# Substitutions in an antibody against a Psychroserpens protein

The target was a T9SS type A sorting domain-containing protein from Psychroserpens, possibly a single domain of it.

Target sequence: MTYNGLINLLTLNSPRPIDTIEVFNMLGQRIIGVDSQNTIQNIDMSNVQSGAYIVMVSIGDQTKAIRVIKQ

Starting Fv, numbered sequentially along each chain: VH: QVQLQQSGAEVKKPGESLKISCKGSGYLFIAAFYGWVRQMPGKGLEWMGIIDGLDSDTRYSPSFQGQVTISADKSISTAYMQWSSLKASDTAMYYCARALPTEPGYSSGRDLLLIDIWGQGTMVTVSS VL: DIQMTQSPSTLSASVGDRVTITCRASQSISNYLAWYQQKPGKAPKLLIYQASTLQSGVPSRFSGSESGTEFTLTISSLQPDDFATYYCQQYYSLPQTFGQGTKLEIK

The predicted pose of the binder on its target:
Amino acid sequence: MTYNGLINLLTLNSPRPIDTIEVFNMLGQRIIGVDSQNTIQNIDMSNVQSGAYIVMVSIGDQTKAIRVIKQ
Amino acid sequence: QVQLQQSGAEVKKPGESLKISCKGSGYLFIAAFYGWVRQMPGKGLEWMGIIDGLDSDTRYSPSFQGQVTISADKSISTAYMQWSSLKASDTAMYYCARALPTEPGYSSGRDLLLIDIWGQGTMVTVSS
Amino acid sequence: DIQMTQSPSTLSASVGDRVTITCRASQSISNYLAWYQQKPGKAPKLLIYQASTLQSGVPSRFSGSESGTEFTLTISSLQPDDFATYYCQQYYSLPQTFGQGTKLEIK
Repeated sequence: MTYNGLINLLTLNSPRPIDTIEVFNMLGQRIIGVDSQNTIQNIDMSNVQSGAYIVMVSIGDQTKAIRVIKQ
Repeated sequence: QVQLQQSGAEVKKPGESLKISCKGSGYLFIAAFYGWVRQMPGKGLEWMGIIDGLDSDTRYSPSFQGQVTISADKSISTAYMQWSSLKASDTAMYYCARALPTEPGYSSGRDLLLIDIWGQGTMVTVSS
Repeated sequence: DIQMTQSPSTLSASVGDRVTITCRASQSISNYLAWYQQKPGKAPKLLIYQASTLQSGVPSRFSGSESGTEFTLTISSLQPDDFATYYCQQYYSLPQTFGQGTKLEIK
């Protein structure tokens, strides 16, 4: 799994289709939730404040957490 | 509120083992890295190493490599540092510190990590 | 490893004085330099990061600057609360390293 955490766009790239993507802030609050069926998924971060986030990516019965920094 | 709560002061003898803890609260533990800093009595700050709260990847200062073990248990939001055999020269204040990456999109590097929050310190005294 | 050489080791000053503390890196660290304040018996507190950016809640009398590998912390008008030990730290590369500290004492 690879990703590109740009200022306004988060791009997730997976060898298998992604089921769901959830973005959590430092308080553990979910701020974004997206259903997907794509191996490449863009997440609009334009309205997200600068800071650290955890992105939870679900594929099948597996979930992976990724740390992303938004500027 | 965001804080790091460390375990209490320890008085030990040379040769004994010790594990001290650092519990993070008020924020998502896995979002951050956890560093350890030594301050010997009357001396400055020494960076000992750091652990990724997300995947437990760990890096040590060469000065401390092989002398301590840094670990974490993310299920209880806690980082640890331990010695297998204490020496009198290990007498010091030990701080845990939260560090965050400072560059956008960067999630796995151990460079560019800014310490922004410190624990209260754990005083360790090692004497015969 | 990157060495951080901090000067002076001790600085005596009066309330209202302008003081400058200097830190020199042994190689380029870009602007990845932080300043910390530590009072006796307390944990360090972040004052400045990226050489010149004030941390939230830090009074504007604190400022930081850089020129090449030389970094300065300036307190424009000392207050009683500012008497403490100050450390610089590079976070450009591992292992991170601190300067040896500057104890700012009341004159």

All structures and binding outcomes here were computed, and none came from an assay.

## VH Leu27, Met100 and Gly103

The first candidate put leucine in place of VH Tyr27, methionine in place of Leu100 and glycine in place of Glu103. The tyrosine had rested against target Met26, while the other two only grazed the target.

It was predicted to bind worse than the starting design, which remained the reference. VH Met100 reached target Met26, but VH Leu27 scarcely did, and VH Gly105 lost its backbone hydrogen bond to target Ile69. Those losses may have outweighed the gains.

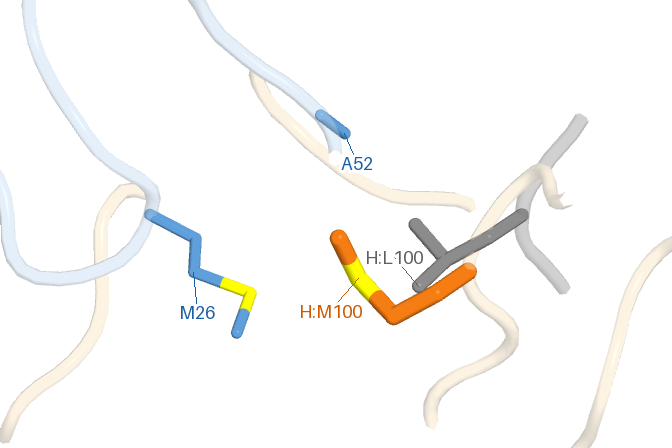
Methionine (new, orange) in place of VH Leu100 (old, gray), beside target Met26 and Ala52 (blue). Dashes in these pictures mark polar contacts in a single prediction; the text follows the consensus of the predictions, so the two can differ.

## VH Tyr54, Leu104 and Val107

Tyrosine went in place of VH Leu54, leucine in place of Pro104 and valine in place of Ser107. Leu54 had lain along target Ala65, Ile66 and Arg67, and VH Pro104 against target Gln71; the serine made only glancing contact.

Predicted binding was worse. VH Tyr54 met target Met56 and Ala65 but left Ile66 and Arg67, suggesting that a ring fitted this strand less well than leucine.

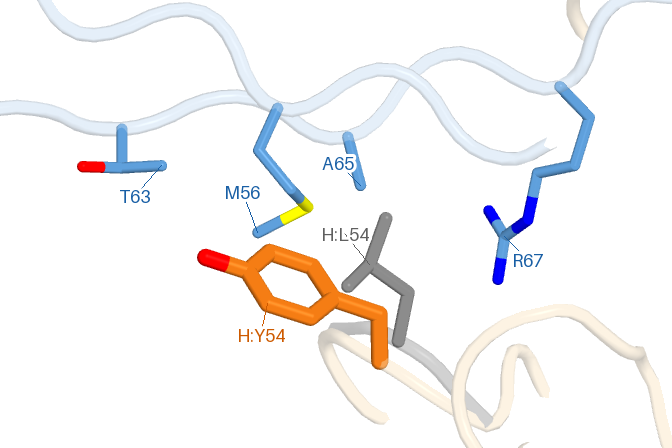
Tyrosine in place of VH Leu54, overlaid near target Met56, Ala65 and Arg67.

## VH Leu30, Gly31, Ile32 and Phe106

This candidate had leucine in place of VH Ile30, glycine in place of Ala31, isoleucine in place of Ala32 and phenylalanine in place of Tyr106. The first two had touched target Ile54 and hydrogen-bonded through their backbones to Arg67; the others contributed little contact.

It was predicted to bind far worse, with no reliable placement on the target. Three adjacent changes may have distorted CDR-H1.

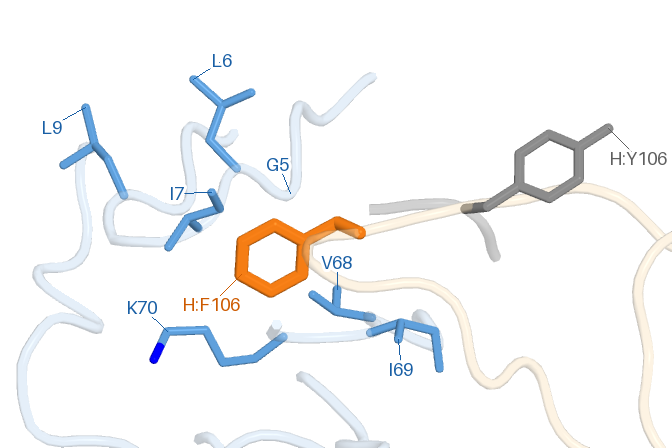
Phenylalanine in place of VH Tyr106, laid onto the reference pose near target Leu6, Val68 and Ile69.

## VH Val30, Gly31 and Glu54

Valine stood in place of VH Ile30, glycine in place of Ala31 and glutamate in place of Leu54. The old side chains had covered target Met26, Ile54 and Ala65 through Arg67.

The prediction was for much worse binding. Both backbone bonds to target Arg67 survived, but VH residues 30 and 31 lost their packing, and VH Glu54 kept only target Ala65. Hydrogen bonds apparently could not compensate for lost nonpolar contact.

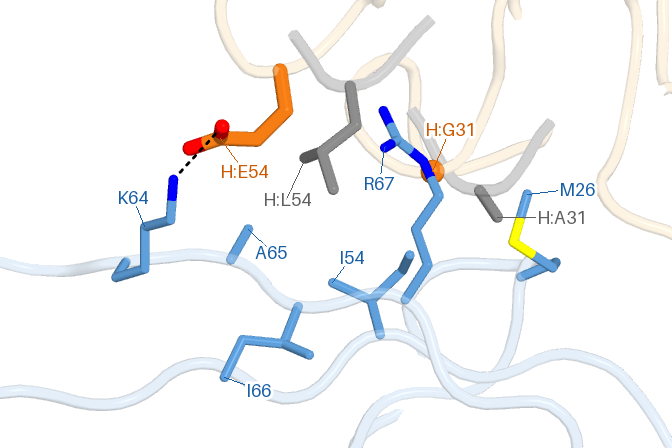
Glycine and glutamate in place of VH Ala31 and Leu54, with target Met26, Ile54, Ala65 and Arg67.

## VH Phe27, Asn52, Phe54 and Arg103

Phenylalanine went in place of both VH Tyr27 and Leu54, asparagine in place of Asp52 and arginine in place of Glu103. Asp52 had formed a salt bridge with target Arg67, which VH Leu54 also touched.

This candidate was predicted to bind much worse. Neutral VH Asn52 offered target Arg67 only a hydrogen bond, VH Phe54 moved toward target Met56 and Lys64, and VH Phe27 hardly reached target Met26. Weaker support for the arginine probably contributed.

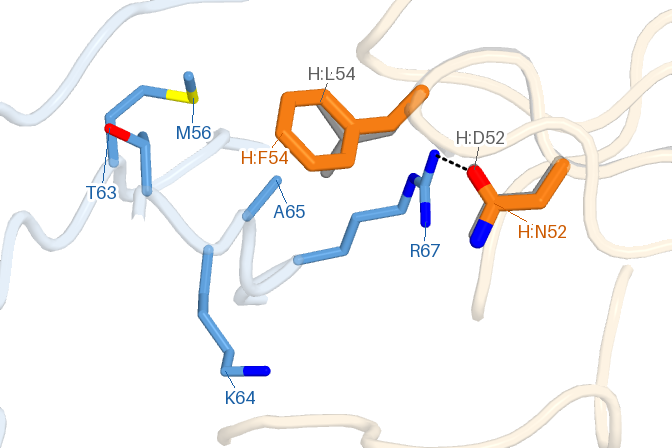
Phenylalanine and asparagine in place of VH Leu54 and Asp52, overlaid near target Met56, Lys64 and Arg67.

## VH Trp33, Ala53, Phe54 and Arg104

The substitutions were tryptophan in place of VH Phe33, alanine in place of Gly53, phenylalanine in place of Leu54 and arginine in place of Pro104. The first three had bordered target Arg67, and the proline had touched target Gln71.

Binding was predicted to be far worse, and no dependable pose emerged. Three larger residues may have crowded target Arg67.

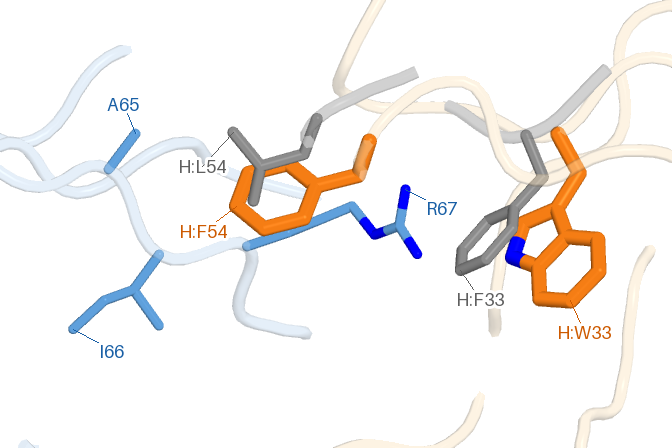
Phenylalanine and tryptophan in place of VH Leu54 and Phe33, by target Ala65, Ile66 and Arg67.

## VH Trp27, Val31, Val102 and Leu103

Tryptophan went in place of VH Tyr27, valine in place of both Ala31 and Thr102, and leucine in place of Glu103. Tyr27 and Ala31 had shared target Met26, the alanine also touching target Ile54; the other two had little or no contact.

The candidate was predicted to bind better and became the reference, with all four substitutions. VH Trp27 still lay on target Met26, while VH Val31 kept alanine's contacts and added target Ala52. Valine's extra methyl groups plausibly filled this nonpolar patch, though their contribution was not isolated.

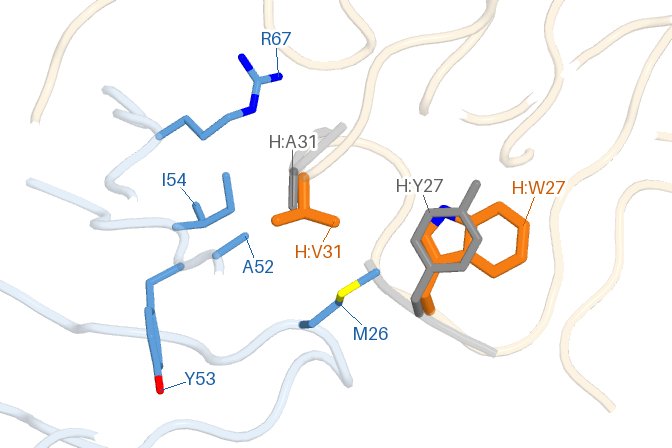
Valine and tryptophan in place of VH Ala31 and Tyr27, against target Met26, Ala52 and Ile54.

## VH Trp52, Leu101, Val103 and Asp112

Next came tryptophan in place of VH Asp52, leucine in place of Pro101, valine in place of Leu103 and aspartate in place of Leu112. Asp52 had paired with target Arg67, and VH Pro101 had pressed on target Arg67 and Ile69.

Far worse binding was predicted, without a trustworthy pose. Losing both the negative charge and proline's rigidity was a possible cause.

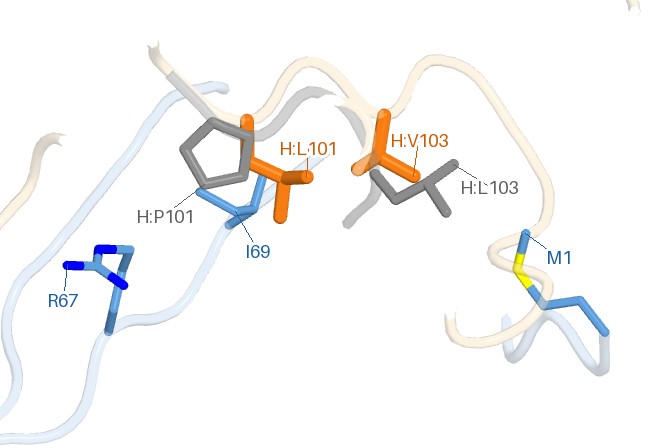
Leucine and valine in place of VH Pro101 and Leu103, laid onto the reference pose near target Arg67 and Ile69.

## VH Asp26, Ile28 and Leu33

This candidate carried aspartate in place of VH Gly26, isoleucine in place of Leu28 and leucine in place of Phe33. Leu28 had touched target Gly28 and Ile54 and made a backbone bond to Met26; VH Phe33 had flanked target Arg67.

It was predicted to bind far worse and found no convincing position. Isoleucine's branch near the backbone, or the missing ring, may have unsettled CDR-H1.

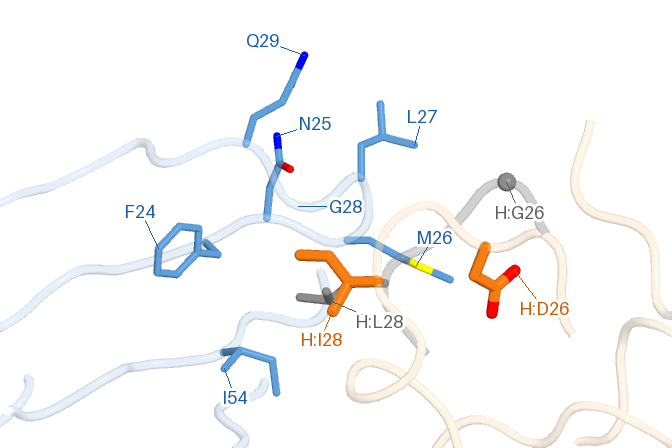
Isoleucine and aspartate in place of VH Leu28 and Gly26, laid onto the reference pose near target Met26, Gly28 and Ile54.

## VH Met28, Glu55, Arg104 and Ser106

Methionine went in place of VH Leu28, glutamate in place of Asp55, arginine in place of Pro104 and serine in place of Tyr106. The leucine had touched target Gly28 and Ile54, the proline Gln71, and the tyrosine, in this reference, Leu10 and Val68. The aspartate had no steady partner.

Predicted to bind better, this candidate became the reference. VH Met28 kept leucine's contacts and reached target Phe24, as a longer, flexible side chain could. The pose also shifted: VH Ser106 made a backbone hydrogen bond to target Gln71, VH Pro101 and Val102 engaged target Tyr3, and VH Phe33 met target Met1. The gain may have come from this repositioning as much as from any one side chain.

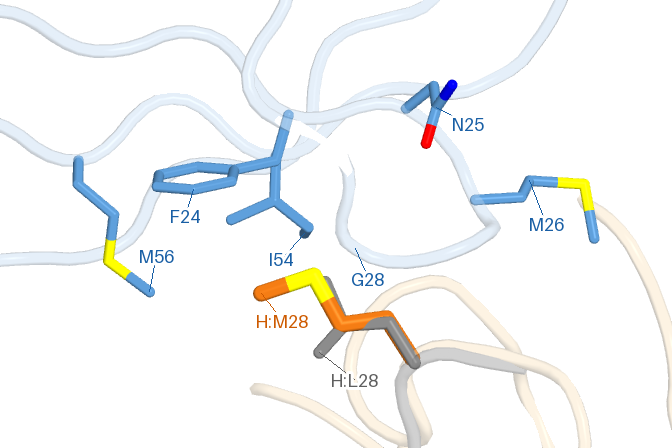
Methionine in place of VH Leu28, among target Phe24, Gly28 and Ile54.

## VH Ala57, Lys106 and Met107

The substitutions were alanine in place of VH Asp57, lysine in place of Ser106 and methionine in place of Ser107. The aspartate had touched target Met1, and the serines had made backbone bonds to target Gln71 and Gly5, respectively.

Predicted binding was better, so all three passed into the reference. Those contacts persisted, and VH Met107 added packing against target Leu6. That nonpolar pairing, and removal of a charge beside target Met1, may both have helped.

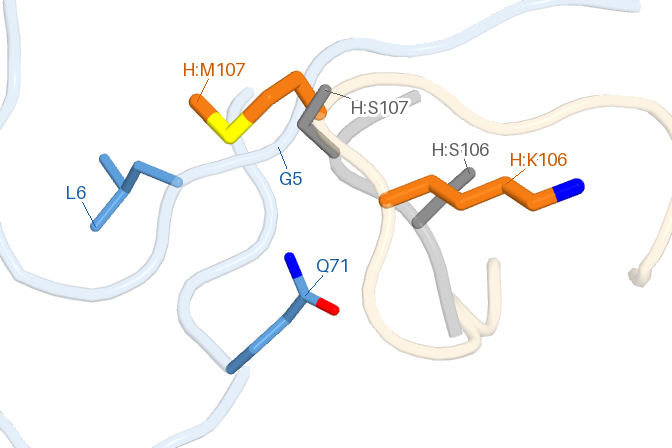
Methionine and lysine in place of VH Ser107 and Ser106, with target Gly5, Leu6 and Gln71.

## VH Met31, Gln57, Leu98 and Tyr111

Methionine stood in place of VH Val31, glutamine in place of Ala57, leucine in place of Arg98 and tyrosine in place of Asp111. Val31 had occupied the patch around target Ala52, while VH Ala57 had touched target Met1 and VH Asp111 had hydrogen-bonded to it.

The candidate was predicted to bind much worse. VH Met31 added target Tyr53, but VH residues 57 and 111 both left target Met1, and VH Phe33 lost target Tyr3 and Arg67. Loosening around the start of the target chain seemed the likelier cost.

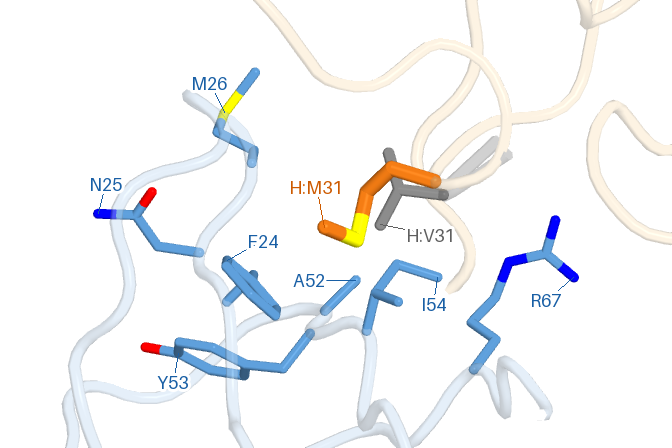
Methionine in place of VH Val31, near target Met26, Ala52, Tyr53 and Ile54.

## VH Val27, Phe28, Phe103 and Tyr113

Valine went in place of VH Trp27, phenylalanine in place of both Met28 and Leu103, and tyrosine in place of Leu113. The first pair had covered target Phe24, Met26 and Ile54. VH Leu103 now sat among target Tyr3, Gly5, Ile69 and Gln71, and VH Leu113 against target Met1 and Tyr3.

Predicted binding was far worse, with no credible pose. Three rigid rings may not have fitted where aliphatic chains had.

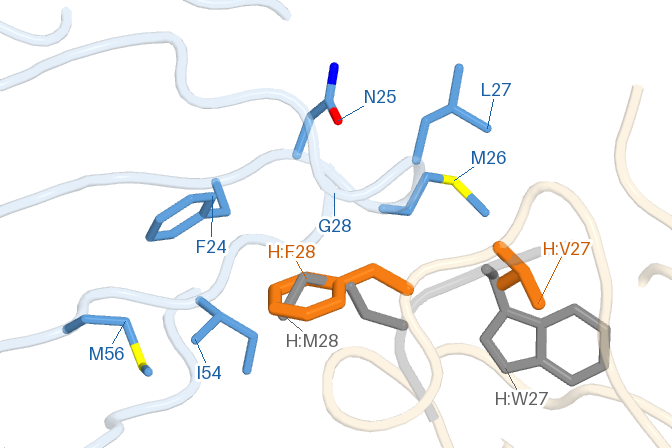
Phenylalanine and valine in place of VH Met28 and Trp27, by target Phe24, Met26 and Ile54.

## VH Leu33, Leu52, His109 and Lys112

This candidate had leucine in place of both VH Phe33 and Asp52, histidine in place of Gly109 and lysine in place of Leu112. The first pair had held target Arg67, and the second had made backbone bonds to target Tyr3.

It was predicted to bind far worse and could not be placed reliably. Target Arg67 would have lacked both its neighboring ring and its counter-charge, a plausible reason.

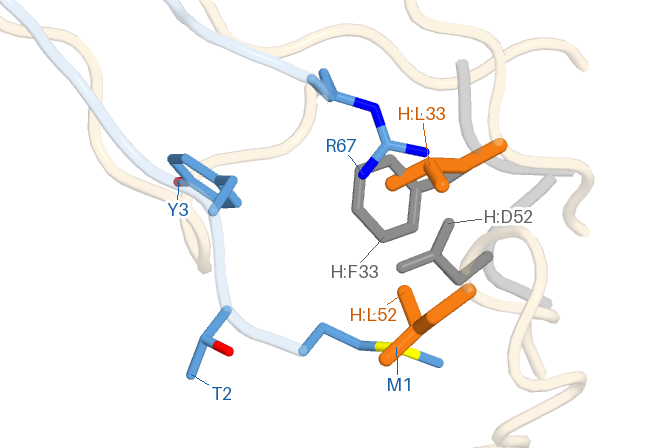
Leucine in place of VH Phe33 and Asp52, laid onto the reference pose near target Met1, Tyr3 and Arg67.

## VH Gln30, Asn31 and Leu107

Glutamine went in place of VH Ile30, asparagine in place of Val31 and leucine in place of Met107. The first two had packed against target Ile54, and the methionine against target Leu6.

Much worse binding was predicted, and the pose was uncertain. Polar amides probably suited this nonpolar surface poorly, since burying them costs hydrogen bonds to water.

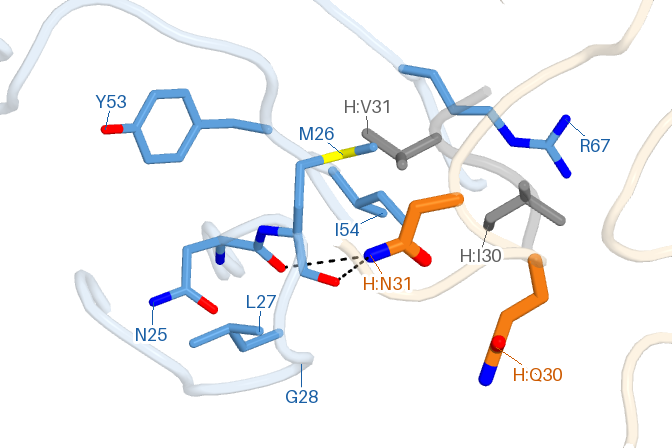
Asparagine and glutamine in place of VH Val31 and Ile30, near target Met26, Ile54 and Arg67.

## VH Leu33, Gln52, Ile103 and Arg109

The candidate combined leucine in place of VH Phe33, glutamine in place of Asp52, isoleucine in place of Leu103 and arginine in place of Gly109. The first two had contacted target Arg67, and the others target Tyr3.

It was predicted to bind far worse, with no settled pose. The salt-bridge partner was again missing, and arginine may have needed more room than glycine's site allowed.

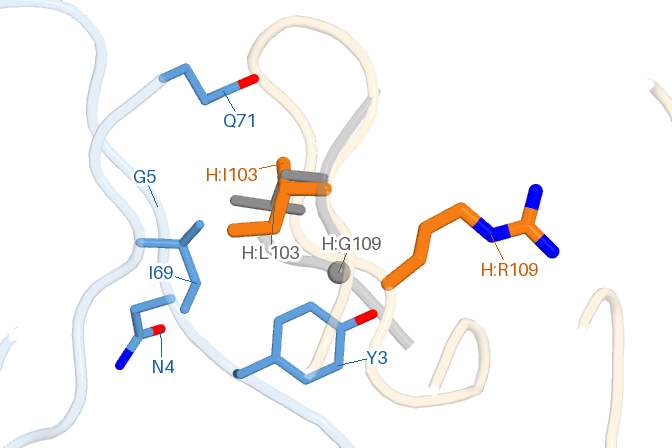
Isoleucine and arginine in place of VH Leu103 and Gly109, laid onto the reference pose near target Tyr3, Gly5 and Ile69.

## VH Arg28, Gln54, Phe103 and Arg108

Arginine went in place of both VH Met28 and Ser108, glutamine in place of Leu54 and phenylalanine in place of Leu103. The methionine had touched target Phe24 and Ile54, the leucines target Ile66 and Ile69 respectively, and the serine had skimmed target Asn4.

Binding was predicted to be much worse, and no clear arrangement appeared. Polar side chains at two nonpolar contacts were a likely burden.

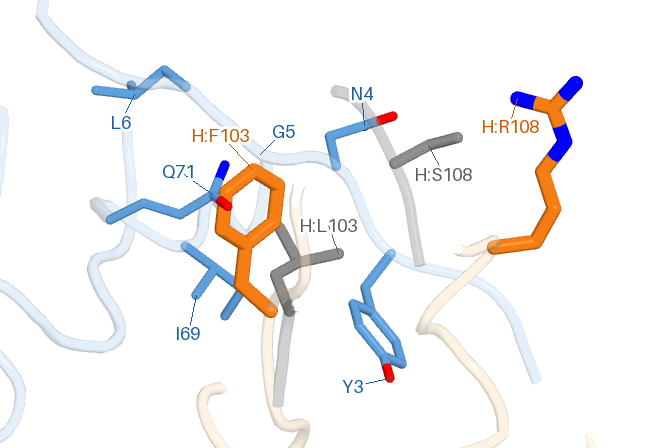
Phenylalanine and arginine in place of VH Leu103 and Ser108, laid onto the reference pose near target Tyr3, Asn4 and Ile69.

## VH Val103, Tyr104 and Lys108

Valine stood in place of VH Leu103, tyrosine in place of Arg104 and lysine in place of Ser108. The leucine had spanned target Tyr3, Gly5, Ile69 and Gln71; the others only brushed the target.

This candidate was predicted to bind worse. VH Val103 kept target Ile69 and Gln71 but lost Tyr3 and Gly5, and the backbone bonds from VH Gly105 and Lys106 to target Gln71 disappeared. Valine was probably too short to bridge the strands.

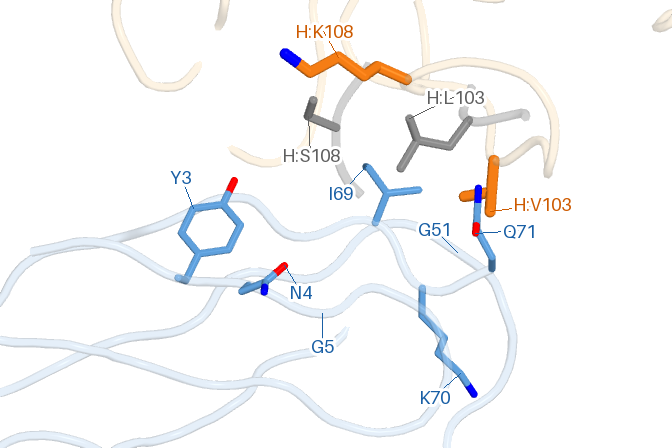
Valine and lysine in place of VH Leu103 and Ser108, with target Tyr3, Gly5, Ile69 and Gln71.

## The resulting design and what the predictions favored

The best design overall carried VH Trp27, Met28, Val31, Glu55, Ala57, Val102, Leu103, Arg104, Lys106 and Met107. It was predicted to bind far better than the start, with a confidently modelled interface.

Final sequence: VH: QVQLQQSGAEVKKPGESLKISCKGSGWMFIVAFYGWVRQMPGKGLEWMGIIDGLESATRYSPSFQGQVTISADKSISTAYMQWSSLKASDTAMYYCARALPVLRGKMSGRDLLLIDIWGQGTMVTVSS VL: DIQMTQSPSTLSASVGDRVTITCRASQSISNYLAWYQQKPGKAPKLLIYQASTLQSGVPSRFSGSESGTEFTLTISSLQPDDFATYYCQQYYSLPQTFGQGTKLEIK

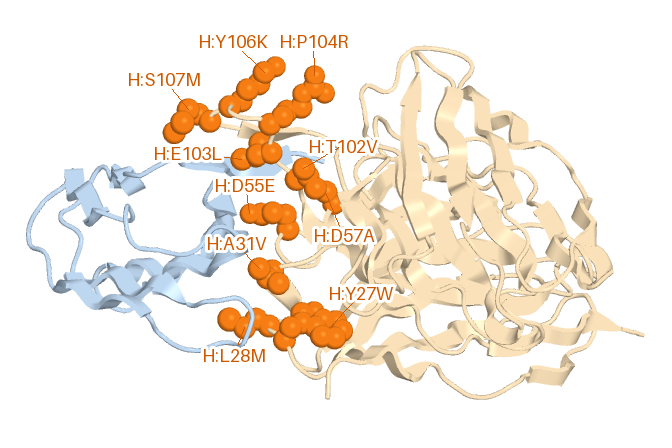
The final complex, with the target pale blue, the binder pale orange and substituted side chains as orange spheres.

Substitutions always came in groups, so preferences at single positions remained inferences. Over target Phe24, Met26, Ala52 and Ile54, the predictions favored nonpolar cover: a large ring at VH 27, flexible methionine at 28, and branched side chains at 30 and 31. Around target Arg67 they favored VH Asp52 for charge, with Phe33 and Leu54 for packing; every candidate that altered one of these was predicted to bind worse.

From target Met1 to Leu6, they favored backbone hydrogen bonds from CDR-H3, including VH Gly109, Asp111 and Leu112. Nonpolar support came from VH Met107 on target Leu6, VH Leu103 between target Tyr3 and Ile69, and VH Ala57, Leu113 and VL Leu94 on target Met1.

The changes the predictions argued against were glycine or polar residues on the target Ile54 patch, loss of the charge facing target Arg67, rings at VH 54 or 103, and bulky residues at VH 108 or 109.